Nanobody variants against a Kocuria glycosyltransferase

The target is 4,4'-diaponeurosporenoate glycosyltransferase from Kocuria.

Target sequence: MIAAIIPAHDEAARVGHAVTSLHRQTRPPERILVMSDESTDATVDVALRAGAEVLLTVDNLHHRAGALNQALSTVRMEAGDLVLLLDPDTELPAGFLARALTALQDRNVGAVSARASAGGGAAALVRWCALEDVHRSFGRYCDEGPVTGHARLALDLEAVGWRLAAPLEAEQDVPMSDPVGALHRTLAQPVAA

Starting nanobody sequence: QVQLQESGGGLVQAGGSLRLSCAASGRGISRYFLGWYRQAPGKEREFVATISYGGSTIYADSVKGRFTISRDNAKNTVYLQMNSLKPEDTAVYYCAALRLVVVGGGTVGPDYVDYWGQGTQVTVSS

Structure prediction before any mutation:
């Protein structure tokens, strides 16, 4: 089962496109959850109309990472399940999840990410059991410090013994001589917004 | 740990108006959508409306344009203003609190409601 989680704060203009791109996947996620962090615009309405579930944050002091931590602590997942972490301003190409599942056939690979195009946000498909290992080691799923985003998650996953697949691009195969190193370098770049 | 207490139910003529109130108490009321569900005799409990702490609203299609949900966060109270009432609106109306909203088949099903009130009867006569 794949559960997509989209943290959002005042993203009414963008979150609908992100949710719609998940419905258009050749292999859609079974659940799409928008985690709304004290939005004051139409974010909740747009997410619901686009066919997402909506969960509200409680006393979140840590923006995106806090919203993700609350969502990940609330969802009921099994060891074989996968979580797609998707930024609200990111539209995924239709083949992303199908290609990401192929990368996760290697049991030592804990995550695979989308390469950010046009400087937008990022996405990562992550094994639930890998996120649980991070939580067990660090006491949280996502780091809430000043260095956040998918780059920090990649470091945490490697620290607990998981490998990362090469980042996926729309419509192209990426030649990889060092797939773990290439993904690590991609995820270490600062995430816009 | 959230308690919900409805008031304002009663008997009203078709075409009339009624305002329901629900006082919420307990820890963390801002963490919840507050809303209304209703149950007519012999039918399942159905969604009417919800409102988030920030004022985002969702209405069932059957009540759009006639009902207005509002929330006074200072008093932890949610209101349902029901206008242009029809005999089909006759039901027990339940206040509800929920963190998770799932829309399926054009409605927000009751399965994810975290807390219920005791209900208040609304009767609309012809």
């Amino acid at each position: 089962m794949i559960a997509a989680i989209i943290p959002a704060h005042d993203e009414a203009a963008r979150v609908g496109h992100a949710v719609t791109s998940l419905h258009r996947q050749t292999r859609p996620p079974e659940r799409i959850l928008v985690m709304s962090d004290e939005s004051t615009d139409a974010t909740v309405d747009v997410a619901l109309r686009a066919g997402a579930e909506v969960l509200l944050t409680v006393d979140n002091l840590h923006h995106r990472a806090g919203a993700l931590n609350q969502a990940l602590s609330t969802v009921r997942m099994e060891a074989g399940d996968l979580v797609l972490l998707l930024d609200p301003d990111t539209e995924l190409p239709a083949g992303f999840l199908a290609r990401a599942l192929t990368a996760l056939q290697d049991r030592n690979v804990g995550a695979v990410s989308a390469r950010a195009s046009a400087g937008g946000g990022a996405a990562a498909l992550v094994r639930w059991c890998a996120l649980e290992d991070v939580h067990r080691s660090f006491g949280r799923y996502c780091d809430e410090g000043p260095v956040t985003g998918h780059a920090r998650l990649a470091l945490d996953l490697e620290a607990v013994g998981w490998r990362l697949a090469a980042p996926l691009e729309a419509e192209q195969d990426v030649p990889m001589s060092d797939p773990v190193g290439a993904l690590h370098r991609t995820l270490a770049q600062p995430v816009a917004a | 740990q959230v308690q919900l207490q409805e008031s304002g139910g009663g008997l009203v003529q078709a075409g009339g108006s009624l305002r329901l109130s629900c006082a919420a108490s307990g820890r963390g009321i801002s963490r919840y959508f507050l809303g209304w569900y209703r149950q007519a005799p012999g039918k399942e409990r159905e969604f009417v409306a919800t409102i988030s702490y920030g004022g985002s609203t969702i209405y069932a299609d059957s009540v759009k344009g006639r009902f207005t949900i509002s929330r006074d966060n200072a008093k932890n109270t949610v209101y349902l203003q029901m206008n242009s009432l029809k005999p089909e609106d006759t039901a027990v109306y339940y206040c509800a609190a929920l963190r998770l909203v799932v829309v399926g088949g054009g409605t927000v099903g009751p399965d994810y409601v975290d807390y219920w009130g005791q209900g208040t009867q609304v009767t609309v006569s012809s």

However plausible they seem, the structures and binding effects described here are computed predictions, not measurements.

Step 1. What does F33D, in the nanobody's CDR1, do to the starting design? Prediction: It ranks far worse. Phe33 lies against target Val44, Val54 and Leu56, whereas the aspartate variant cannot be placed reliably on the target. A small, charged side chain is probably a poor substitute for an aromatic ring on this hydrophobic patch.

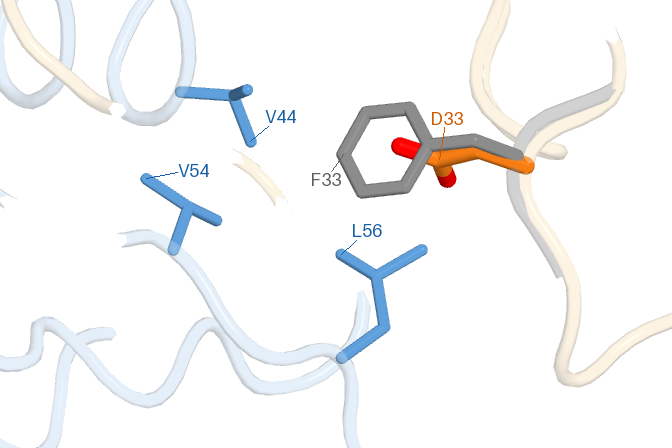
F33D laid onto the starting pose near target Val44, Val54 and Leu56, with the old side chain gray, the new one orange and target residues blue. Throughout, dashed lines are the polar contacts of just the one model drawn; only those that persist from model to model count as bonds in the text.

Step 2. How does V101K, in CDR3, compare with the start? Prediction: The mutation is highly damaging. Val101 makes a backbone-to-backbone hydrogen bond with target Val54, and with lysine the binding mode becomes uncertain. A long, charged side chain may be hard to accommodate where the backbones meet.

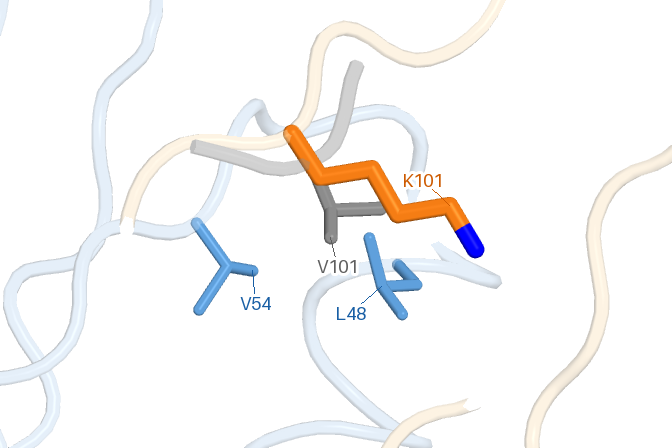
V101K beside target Leu48 and Val54.

Step 3. What if R31W, F33V and V101Y are made together? Prediction: The combination ranks far below the start. It replaces binder Arg31, which touches target Val58 and forms a salt bridge with target Asp59, while shrinking Phe33 and enlarging Val101 on the binder. No dependable complex emerges, and no single mutation can be blamed.

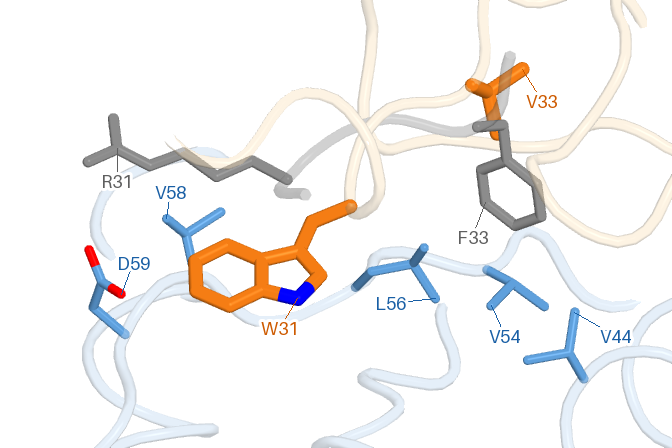
R31W and F33V with target Val44, Val54, Leu56, Val58 and Asp59.

Step 4. What follows from R99N in CDR3? Prediction: The variant ranks worse. Arg99 rests on target Leu55 and Val58 and hydrogen-bonds to the backbone of target Leu56. Asparagine may be too short to do the same, though its placement is uncertain.

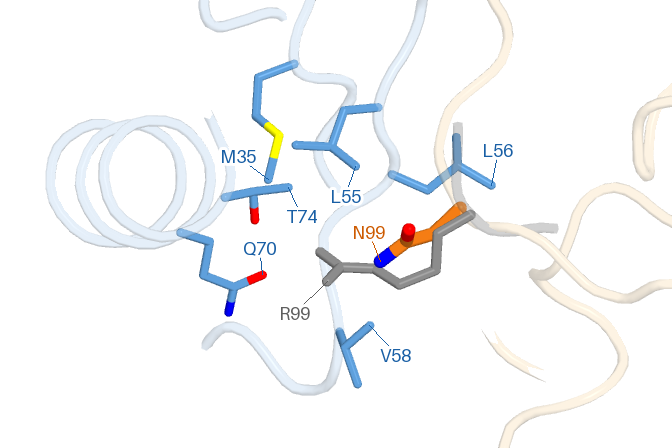
R99N near target Leu55, Leu56 and Val58.

Step 5. How does the neighbouring mutation L100F fare? Prediction: It is damaging. Leu100 makes a hydrophobic contact with target Leu55. Phenylalanine is also hydrophobic, but the variant has no trustworthy pose, so contacts do not explain the drop.

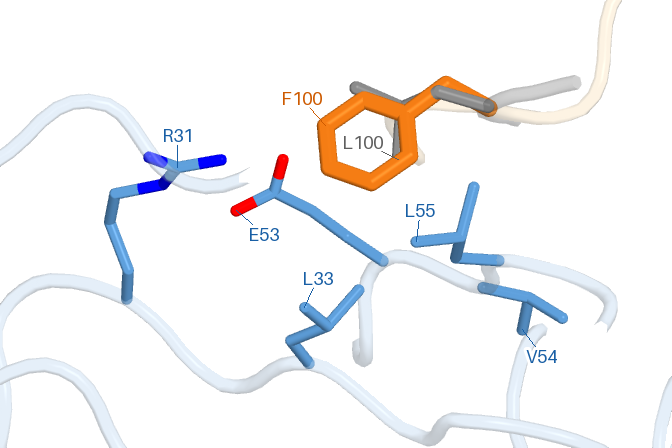
L100F near target Glu53, Val54 and Leu55.

Step 6. What is the joint effect of R31G, F33S and L100Y? Prediction: Together they rank worse than the start. The binder gives up the salt-bridging Arg31 and the Phe33 ring, and the new contacts are unresolved. The effect of tyrosine in place of Leu100 cannot be separated from those CDR1 changes.

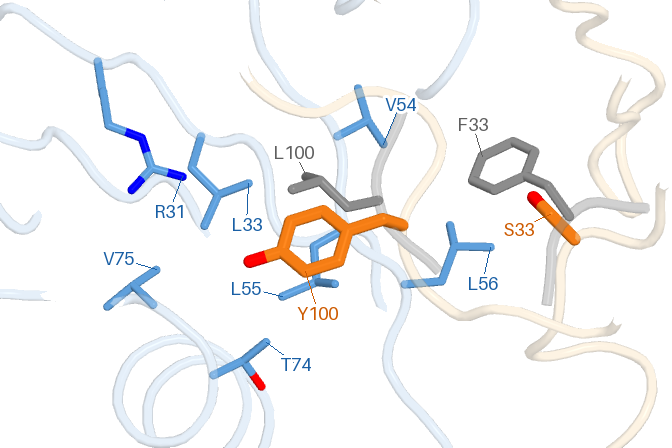
L100Y and F33S with target Val54, Leu55 and Leu56.

Step 7. Where does R99L rank? Prediction: It ranks far worse than the start. Leucine is hydrophobic but lacks arginine's reach, charge and side-chain hydrogen-bond donors. Some of these may matter beside target Leu56 and Val58, although the modelled complex is too uncertain to say which.

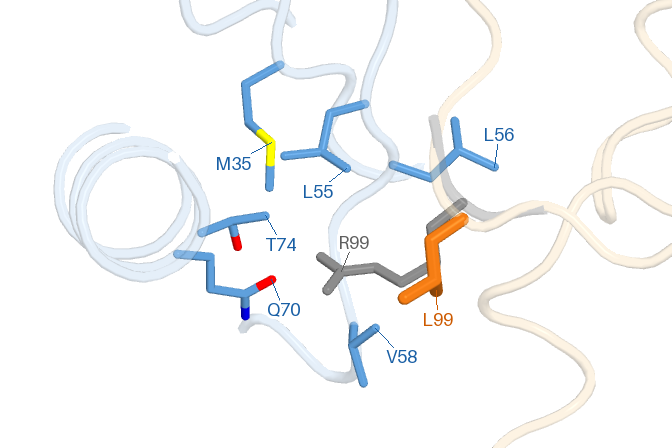
R99L laid onto the starting pose, near target Leu55, Leu56 and Val58.

Step 8. What happens with V102N in CDR3? Prediction: The mutation is damaging, and the start remains the current lead. Val102 sits against target Glu53, while the asparagine variant has no well-defined position. Valine's preference for an extended backbone may help the loop lie along this target strand.

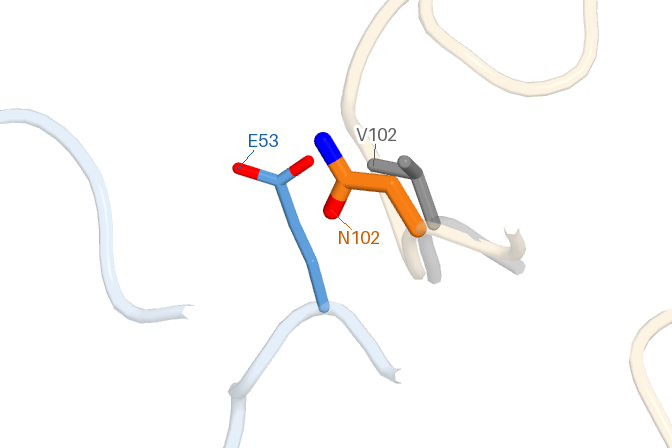
V102N beside target Glu53.

Step 9. What does V103G do, one residue further along? Prediction: It ranks better and becomes the current lead. Val103 only grazes target Leu48, whereas Gly103 forms a backbone-to-backbone hydrogen bond with target Ala52. Glycine's small size and flexibility probably let CDR3 extend its pairing with the target. Elsewhere, binder Ser56 gains contact with target Asp45, and binder Arg31 loses contact with target Val58.

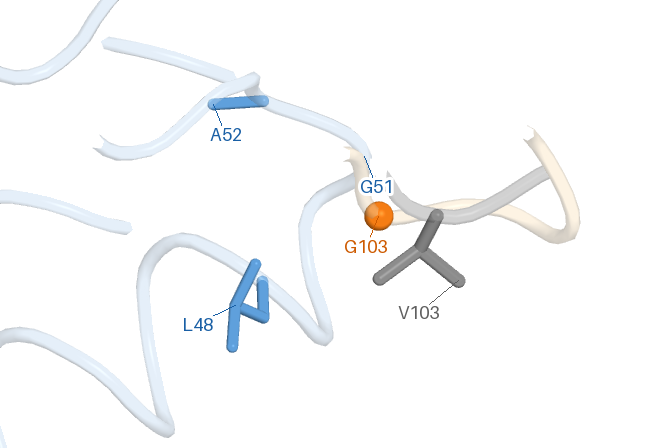
V103G with target Leu48, Gly51 and Ala52.

Step 10. How does the current lead respond to S56N in CDR2? Prediction: The mutation is tolerated, ranking about the same, and is not carried forward. Ser56 touches and hydrogen-bonds to target Asp45, while Asn56 leans on Leu48 of the same target helix. The exchange appears roughly even.

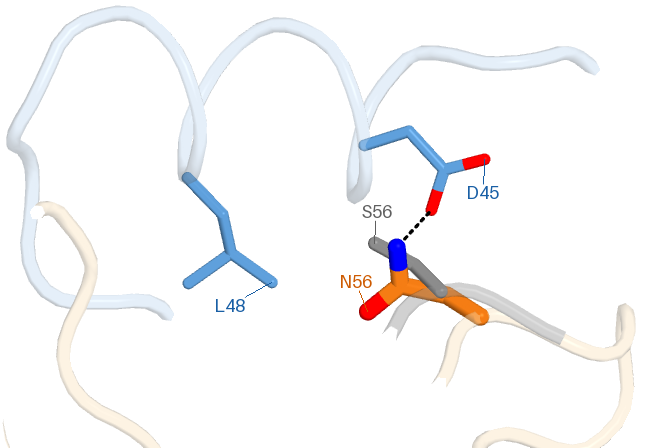
S56N near target Asp45 and Leu48.

Step 11. What does L100Y alone do to the current lead? Prediction: It is highly advantageous and is kept. Tyr100 preserves leucine's contact with target Leu55, and also lies against target Glu53 and hydrogen-bonds to it. A ring tipped with a hydroxyl seems well suited to these adjacent hydrophobic and acidic side chains. The same mutation appears in step 6, where the accompanying changes or the earlier background may hide its value.

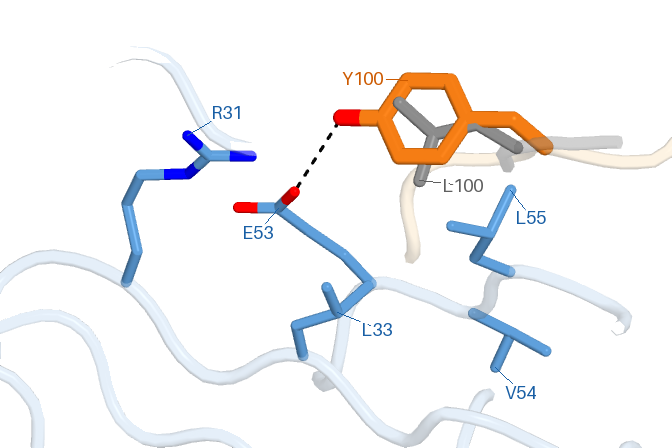
L100Y near target Glu53, Val54 and Leu55.

Step 12. What comes of adding V101G? Prediction: The variant ranks better and takes over as the current lead. Gly101 keeps the backbone hydrogen bond with target Val54 but gives up the contact that valine makes with target Leu48 in the previous lead. Binder Phe33 now reaches that leucine, while binder Ser56 stops packing against target Asp45. Removing the side chain may let the surfaces settle together, consistent with the poor showing of bulkier residues in steps 2 and 3.

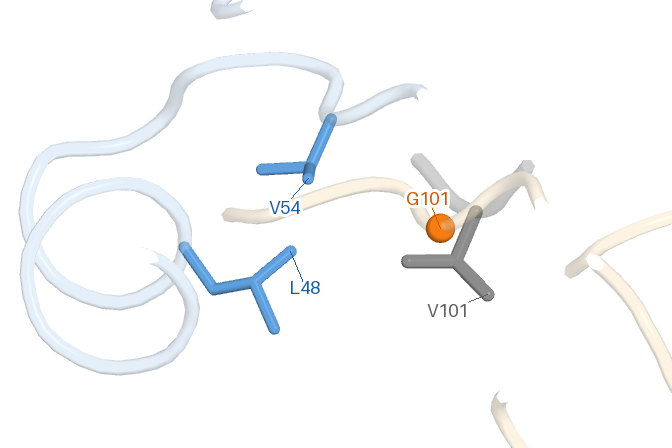
V101G beside target Leu48 and Val54.

Step 13. What happens when Y100F removes the hydroxyl? Prediction: The design ranks worse, so Tyr100 stays. Phenylalanine still touches target Glu53 and Leu55 but cannot hydrogen-bond to the glutamate, which suggests that the hydroxyl matters. A new salt bridge from binder Arg31 to target Glu38 and a hydrogen bond from binder Arg99 to the backbone of target Thr57 do not compensate.

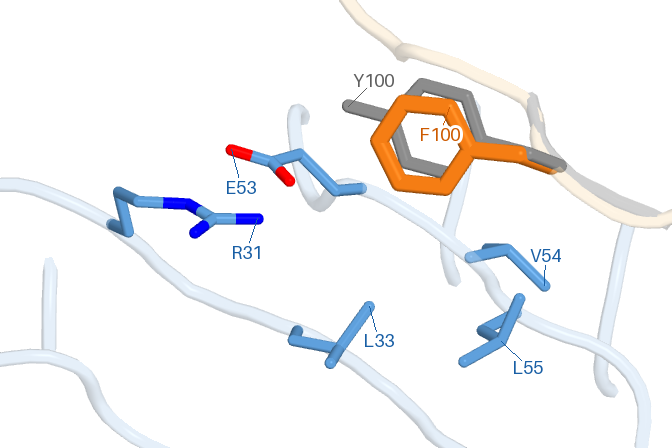
Y100F near target Glu53, Val54 and Leu55.

Step 14. How do Y32M, S56Y and R99K fare together? Prediction: The set is advantageous and gives the new current lead. Binder Tyr56 trades serine's hydrogen bond with target Asp45 for packing against target Leu48 and Arg49. Lys99 keeps the backbone pairing with target Leu56 and the contact with target Val58, but loses arginine's other contacts with target Leu55 and Leu56. Met32, like the tyrosine before it, only skims the target. Broader coverage of the helix may explain the gain, but none of these mutations is tested alone.

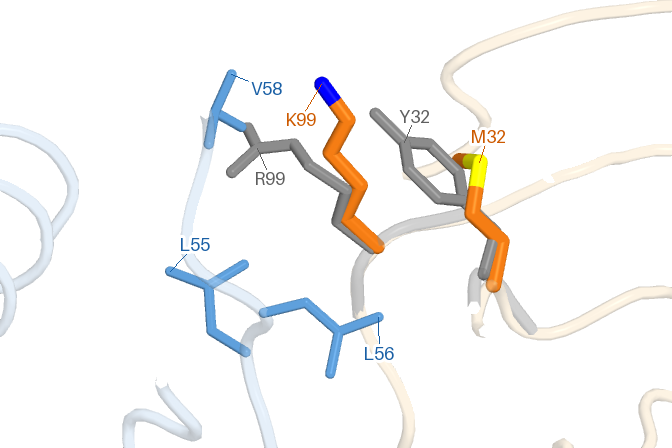
R99K and Y32M with target Leu55, Leu56 and Val58.

Step 15. What is the effect of Y56L? Prediction: It ranks worse, and the current lead stands. Leucine keeps tyrosine's contact with target Leu48 but not that with target Arg49. The longer aromatic side chain probably helps by spanning both helix residues.

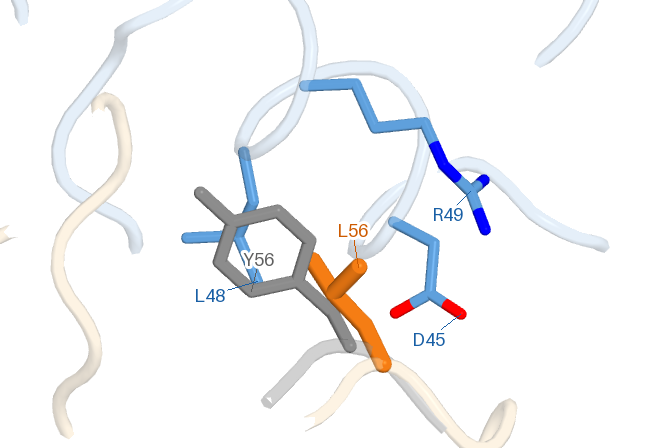
Y56L near target Asp45, Leu48 and Arg49.

The best design overall comes from step 14. It carries Y32M, S56Y, R99K, L100Y, V101G and V103G, ranks far better than the start, and has a confidently predicted interface.

Final nanobody sequence: QVQLQESGGGLVQAGGSLRLSCAASGRGISRMFLGWYRQAPGKEREFVATISYGGYTIYADSVKGRFTISRDNAKNTVYLQMNSLKPEDTAVYYCAALKYGVGGGGTVGPDYVDYWGQGTQVTVSS

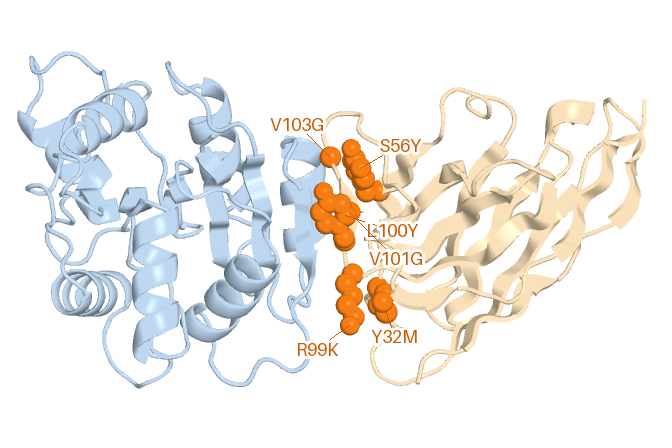
The final complex, with the target pale blue, the binder pale orange and the side chains that differ from the start as orange spheres.

Against this target, the predictions favor a CDR3 whose backbone pairs with the target's: binder positions 99, 101 and 103 bond to target Leu56, Val54 and Ala52, respectively. Within that loop they prefer a long, basic residue at 99, glycine at 101 and 103, valine over asparagine at 102, and tyrosine at 100 to cover target Leu55 and hydrogen-bond to target Glu53.

Outside CDR3, they favor binder Phe33 on the hydrophobic patch of target Val44, Leu48, Val54 and Leu56, and binder Tyr56 across target Leu48 and Arg49. Binder Ser52, never varied, adds a modelled hydrogen bond to target Asp45. The binder choices they disfavor are aspartate at 33, leucine in place of tyrosine at 56, asparagine or leucine at 99, phenylalanine at 100, and a long, charged side chain at 101.